Researcher: How can a small protein grip a site where exposed aromatic and proline rings sit among lysines and arginines? The target is a divergent 4Fe-4S mono-cluster domain-containing protein from Bacillales, and the binder has 63 residues.

Target sequence: MKLVPKVYTGESMDVSFTPALCIHAAECVKGHPEVFDTKRRPWIIPDEGAADTVADVIARCPSGALQYLRKDQRPNELPDVPAVIGPNSSGQLVARGDLRIRHEEGELKTYRATLCGCGHSHNQPFCDKSSICKEGGNN

Starting binder: RVYERYRVLQILPLGDGFIVVLEDEDGRQVLIEGFSEEAYRNRRRFERELEEYLREYLEEERR

Predicted complex (target, then binder):
């Protein structure tokens, strides 16, 4: 599956969403329902929240599916230093740092990722909590 | 129906709603947003809302 971002523009920031990375953590809709509302078109309206608040909510997205770019001369996201990769309680590999992650289509540069810890993802190396993984089980 | 020209790649549940990613005949990904909550559990409503979205999407593409 291709890592294709869709960009939602705002006055103080742009927000991008890459669906192929999303693991349904729902930190976005829980953290700022006025900015992130799936029942609306577009579902992301960056200007419905204060830019610092929206940035904090986006940073809680564990897979890096949500990213932002500041346009108000405030700092963009900074990576964790040192970089840390380790399992969480669900068996996924959580990675934080200045990352370059190789995948079938090339290389992803990101500061936040959630990687396959079980070997069954159909979007290696990324965790794919989609039904695709479950459909691809061994006989 | 227009939606029959697309393939579903992904359904992303997010809270009490969801987002759908489709692939068109050319392999381009299309993100579908703005579904009602009821569309998740009602196939007829899902298909109606998807058709409405895609017709608007295609009109915007022709501009």
């Amino acid at each position: 599956m291709k890592l294709v971002p869709k960009v939602y523009t705002g006055e103080s920031m742009d927000v991008s969403f890459t669906p192929a990375l999303c693991i349904h953590a729902a930190e976005c809709v829980k953290g700022h329902p006025e900015v992130f509302d799936t029942k609306r078109r577009p579902w992301i309206i960056p200007d419905e929240g204060a830019a610092d608040t929206v940035a904090d909510v986006i940073a809680r997205c564990p897979s890096g599916a949500l990213q932002y770019l500041r346009k108000d001369q405030r700092p963009n996201e900074l990576p964790d230093v040192p970089a840390v990769i380790g399992p969480n309680s669900s068996g996924q590999l959580v990675a934080r740092g200045d990352l370059r992650i190789r995948h079938e289509e090339g290389e992803l540069k990101t500061y936040r990722a959630t990687l396959c810890g079980c070997g069954h993802s159909h979007n290696q190396p990324f965790c794919d909590k989609s039904s695709i993984c479950k459909e691809g089980g061994n006989n | 129906r227009v939606y029959e020209r697309y393939r579903v790649l992904q359904i992303l549940p997010l809270g009490d709603g969801f987002i759908v990613v489709l692939e068109d005949e050319d392999g381009r990904q299309v993100l579908i947003e703005g579904f009602s909550e009821e569309a998740y559990r009602n196939r007829r409503r899902f298909e109606r809302e998807l058709e409405e979205y895609l017709r608007e999407y295609l009109e915007e593409e022709r501009r």

Modeller: It has to cover nonpolar surface while accommodating the nearby charges. Every structure and binding outcome here comes from computation, not experiment.

Researcher: The first step is L9->A, in the binder's first strand, where leucine touches target M1. What happens?

Modeller: It is predicted to impair binding severely. Alanine makes no lasting target contact, and binder I19, Q29 and E33 each lose an interaction. Leucine's bulk may help position the sheet.

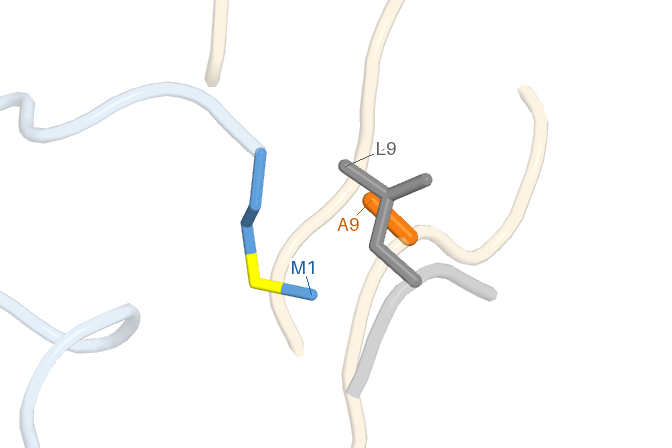
L9->A beside target M1, with the old side chain gray, the new one orange and target residues blue. Throughout, dashed lines are the polar contacts of just the one model drawn; the text counts only contacts that most of the models share.

Researcher: What about I19->T? This second-strand isoleucine rests against target T38 and W43.

Modeller: The variant underperforms badly in silico, and no reliable bound arrangement emerges. Threonine is also branched, but smaller and polar, so it probably covers the tryptophan poorly.

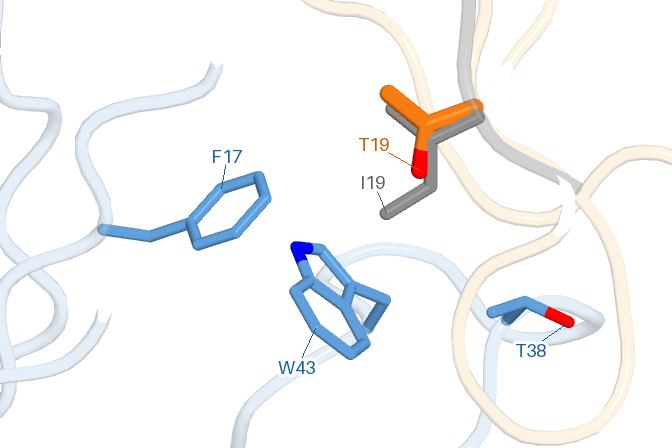
I19->T laid onto the earlier design's pose, with target F17, T38 and W43.

Researcher: Binder L12, on the first strand, contacts target F17, P19, C22 and H24. How does L12->Q fare?

Modeller: It is predicted to be damaging. Glutamine hydrogen-bonds to the target's P19 backbone and still touches P19 and H24, but leaves F17 and C22. Binder Q10 loses its own bond to that backbone, so the change seems to sacrifice nonpolar contact for no extra bonding.

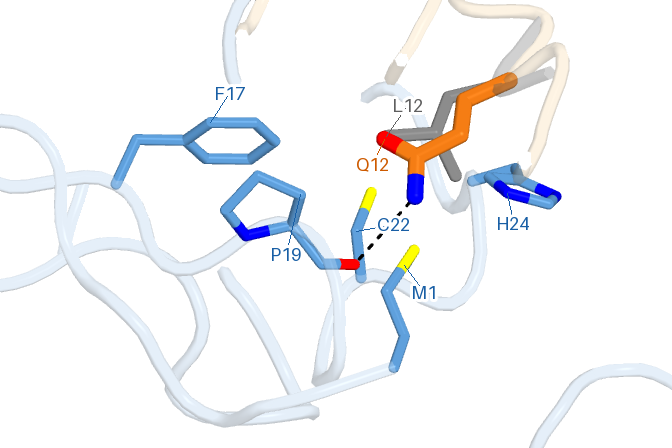
L12->Q with target M1, F17, P19, C22 and H24.

Researcher: And F18->A, where the second-strand phenylalanine only grazes target T38?

Modeller: This underperforms in silico. Alanine is equally remote from the target, while binder L14 gains contacts and E33 loses target P42. The contacts offer no clear explanation, though the ring may support the binder's fold.

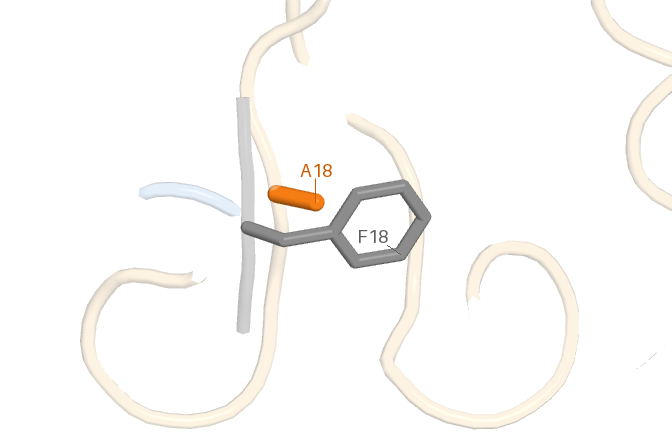
F18->A, with no target residue near enough to draw.

Researcher: What does L12->I do at the leucine facing target F17, P19, C22 and H24?

Modeller: It is predicted to improve binding and becomes the current lead. Isoleucine keeps all four partners, and binder L14 gains target H24 and V29, although binder L31 loses P19. Branching near the backbone suits strands and may seat this one better.

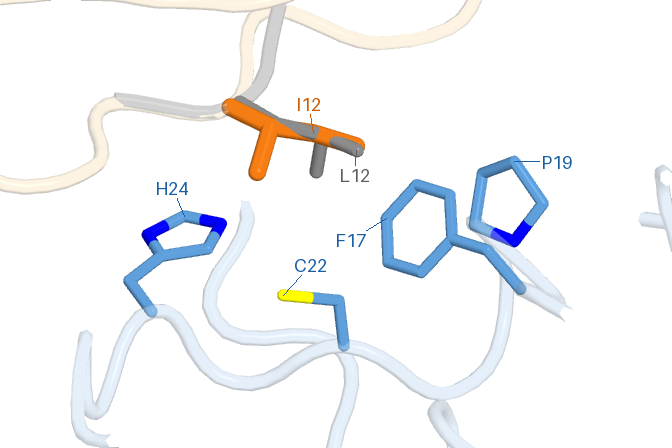
L12->I with target F17, P19, C22 and H24.

Researcher: Binder L14, further along that strand, now meets target H24, A26, V29, T38 and W43. What follows from L14->K?

Modeller: The change is predicted to be highly damaging, leaving no dependable model of the complex. Burying a charge in this largely nonpolar patch is probably too costly.

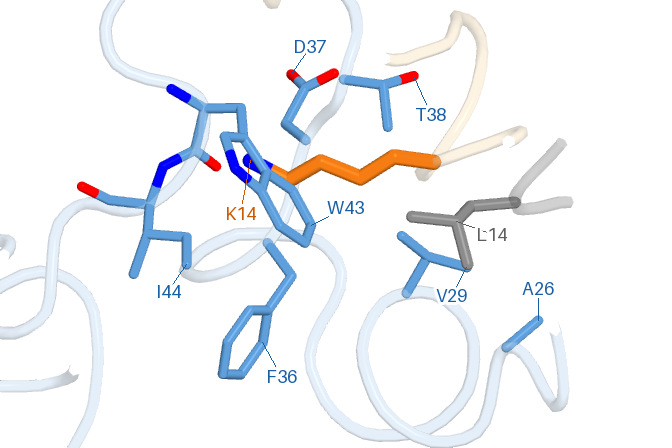
L14->K laid onto the earlier design's pose, with target residues including A26, V29, T38 and W43.

Researcher: How about L9->F, at the leucine that starts out against target M1?

Modeller: It underperforms the current lead by a wide margin in silico. Phenylalanine touches M1, but binder Q10 loses target M1 and P19, and binder E37 loses target K39. Together with the alanine result, this suggests that leucine's size and shape matter more than simply reaching M1.

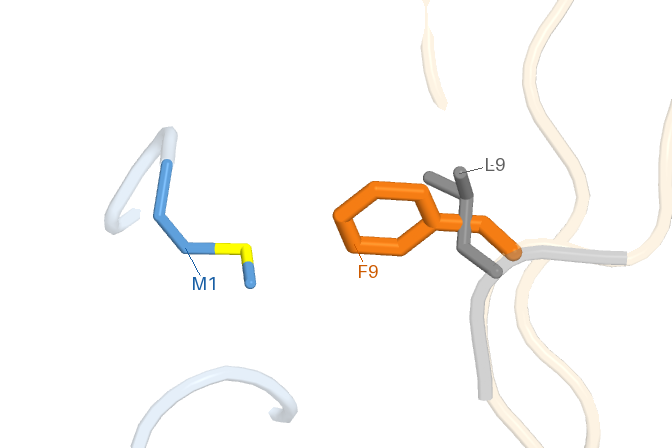
L9->F beside target M1.

Researcher: Binder G34 lies in a loop and forms a backbone-to-backbone hydrogen bond with target T38. What does G34->Y bring?

Modeller: Binding is predicted to be greatly impaired. Tyrosine touches target K39, but the backbone bond disappears, as do some contacts from binder L14 and E33. Glycine probably allows a close approach that a large side chain prevents.

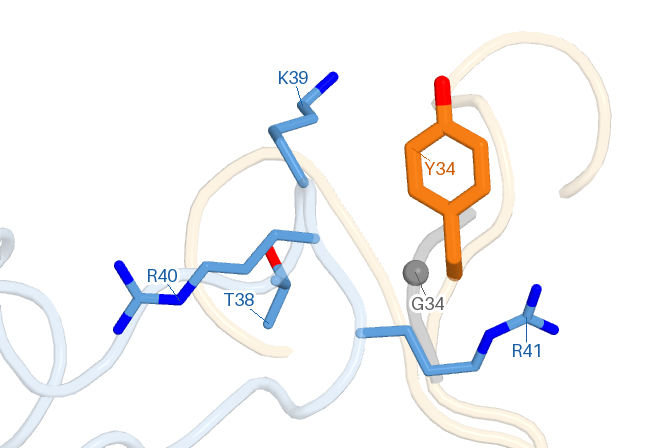
G34->Y with target T38, K39, R40 and R41.

Researcher: What of F18->L, replacing the ring that skims target T38?

Modeller: It is predicted to impair binding. Leucine also stays at the fringe, while binder I19 gains target F17 and binder L14 loses V29. Hydrophobicity alone apparently cannot replace phenylalanine here.

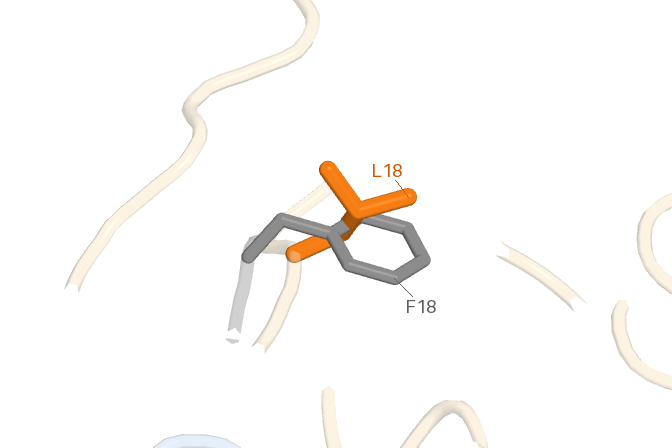
F18->L, with no target residue within drawing range.

Researcher: Binder I11, in the first strand, makes only glancing contact with target H24. How does I11->V compare?

Modeller: That is predicted to be tolerated, with no real gain, so the current lead stands. Valine is just as peripheral and retains the branched, nonpolar character, which is probably enough.

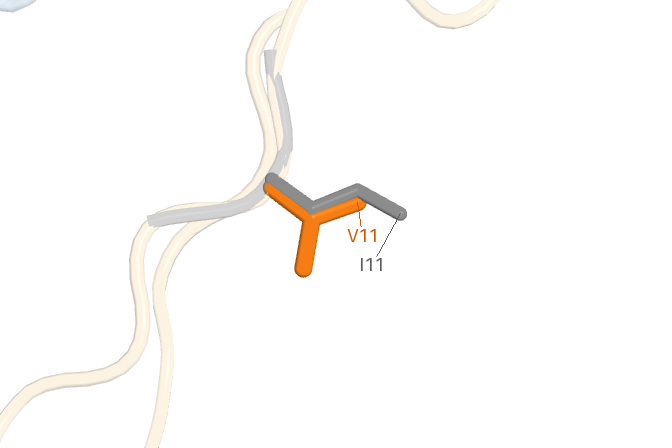
I11->V, with no target residue close enough to show.

Researcher: What happens with F35->L? That loop phenylalanine hardly reaches target T38 and K39.

Modeller: It outperforms in silico and joins I12 in the current lead. Leucine remains marginal to the interface, but binder L31 regains target P19. The benefit may be indirect, perhaps through how the loop settles, though the contacts do not establish that.

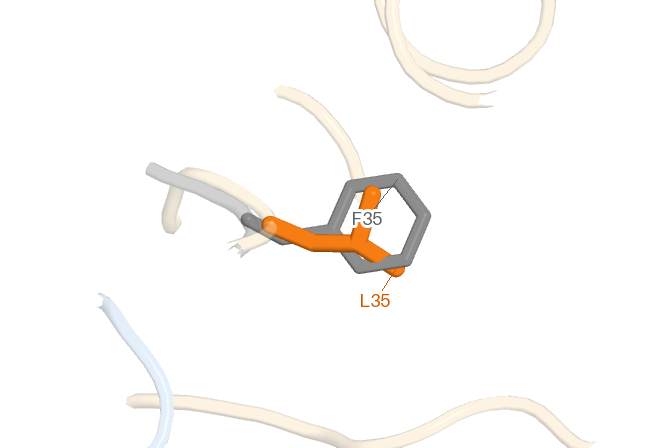
F35->L, with no target residue near enough to appear.

Researcher: On the third strand, binder Q29 leans on target V4. What about Q29->E?

Modeller: The change is predicted to be neutral and is not kept. Glutamate touches target K2 and hydrogen-bonds to its backbone, but gives up V4. The exchange seems to balance out, and no salt bridge forms.

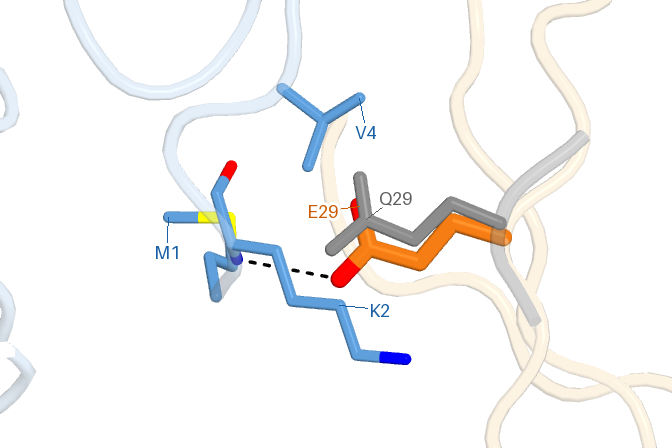
Q29->E with target M1, K2 and V4.

Researcher: Binder E56, in the second helix, forms a salt bridge with target R41. How does E56->D do?

Modeller: It performs about equally in silico, and the current lead retains glutamate. Aspartate preserves the bridge, suggesting that the flexible arginine accommodates either length.

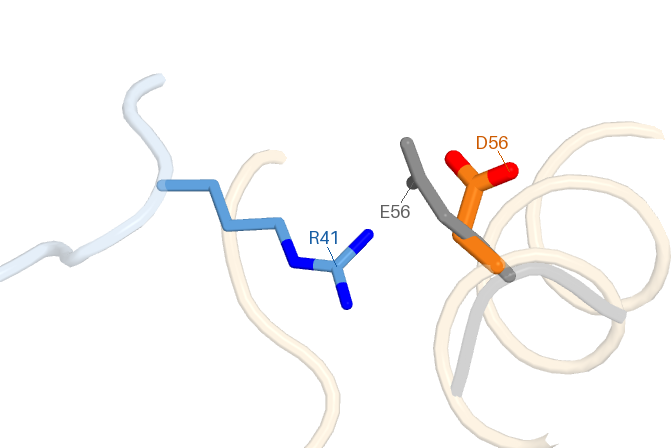
E56->D beside target R41.

Researcher: And I19->F, at the isoleucine lying against target T38 and W43?

Modeller: It is predicted to be damaging. The ring keeps both partners and adds target F17, but binder Q10 loses its contact and hydrogen bond with target P19, and binder I12 loses H24. The extra bulk may displace the neighbouring strand.

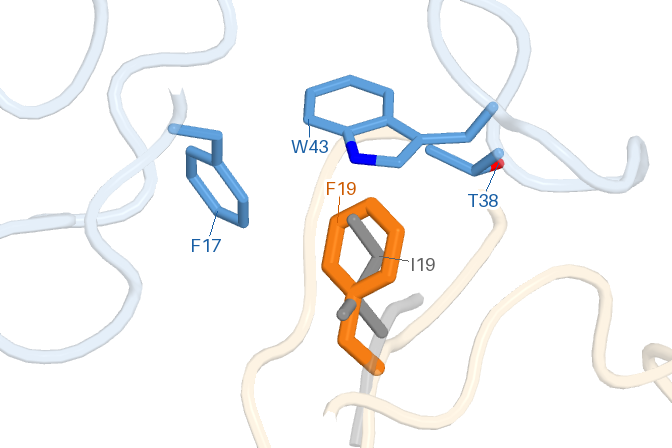
I19->F with target F17, T38 and W43.

Researcher: What does I12->Q do, given isoleucine's contacts with target F17, P19, C22 and H24?

Modeller: This variant falls far below the current lead in silico. Glutamine touches C22 and H24 but loses F17, and again takes over the bond to the target's P19 backbone from binder Q10. Both glutamine variants suggest that this patch prefers a hydrocarbon side chain.

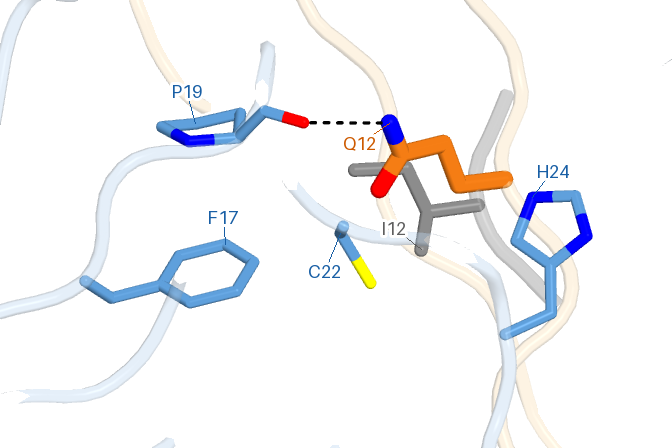
I12->Q with target F17, P19, C22 and H24.

Researcher: How does F18->Y fare, adding a hydroxyl to the ring that brushes target T38?

Modeller: It underperforms in silico. Tyrosine scarcely meets the target either. Binder Y53 gains a hydrogen bond to target R41, but binder G34 loses its backbone bond to R40, and L14 and L31 each lose a contact. Since alanine and leucine also underperform, phenylalanine may fit the binder's own structure particularly well.

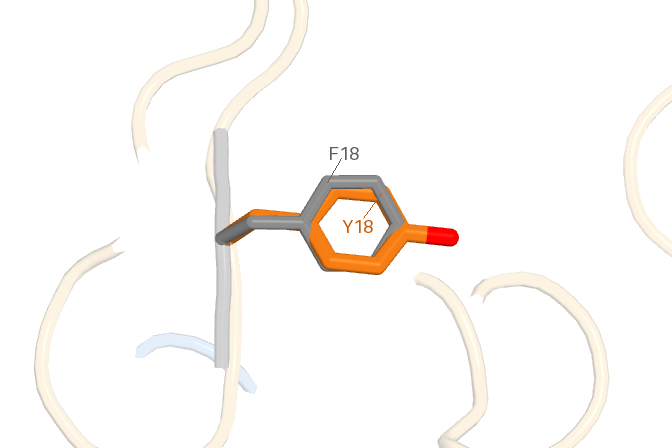
F18->Y, with no target residue close enough to draw.

Researcher: Which design comes out best overall?

Modeller: The one carrying L12->I and F35->L, which is predicted to bind far better than the start, with a confidently modelled interface.

Final binder: RVYERYRVLQIIPLGDGFIVVLEDEDGRQVLIEGLSEEAYRNRRRFERELEEYLREYLEEERR

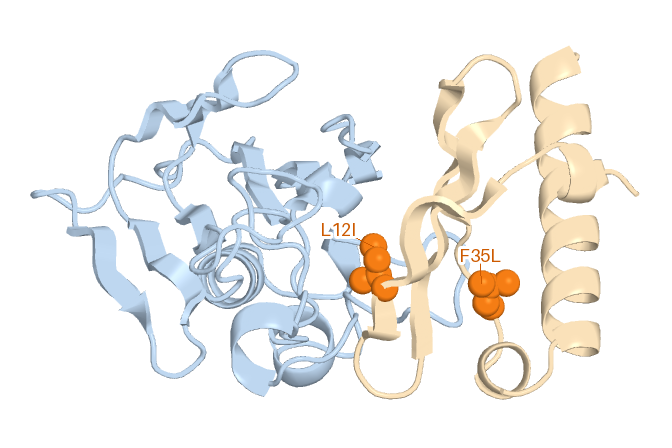
The whole final complex, with the target pale blue, the binder pale orange and the changed side chains as orange spheres.

Researcher: What does this target want from a binder?

Modeller: The predictions favor an aliphatic centre: binder I12 against target F17, P19, C22 and H24, L14 against V29, T38 and W43, and I19 beside W43. Binder V21 and L31, never varied, add cover over target P19.

Around that centre, the modelled interface is polar. Binder G34 pairs with the target's T38 and R40 backbone, and Q10 bonds to the P19 backbone. Binder E33, E37, E56 and E60 form salt bridges with target K6, K39 and R41, although only position 56 is tested, and it accepts either acid.

At the binder's margins, the predictions favor L9, F18 and L35 despite their scant target contact, and allow some latitude at 11 and 29. They argue against polar or charged replacements at 12, 14 and 19, a bulky ring at 9, 19 or 34, and trimming 9 or 18 to alanine.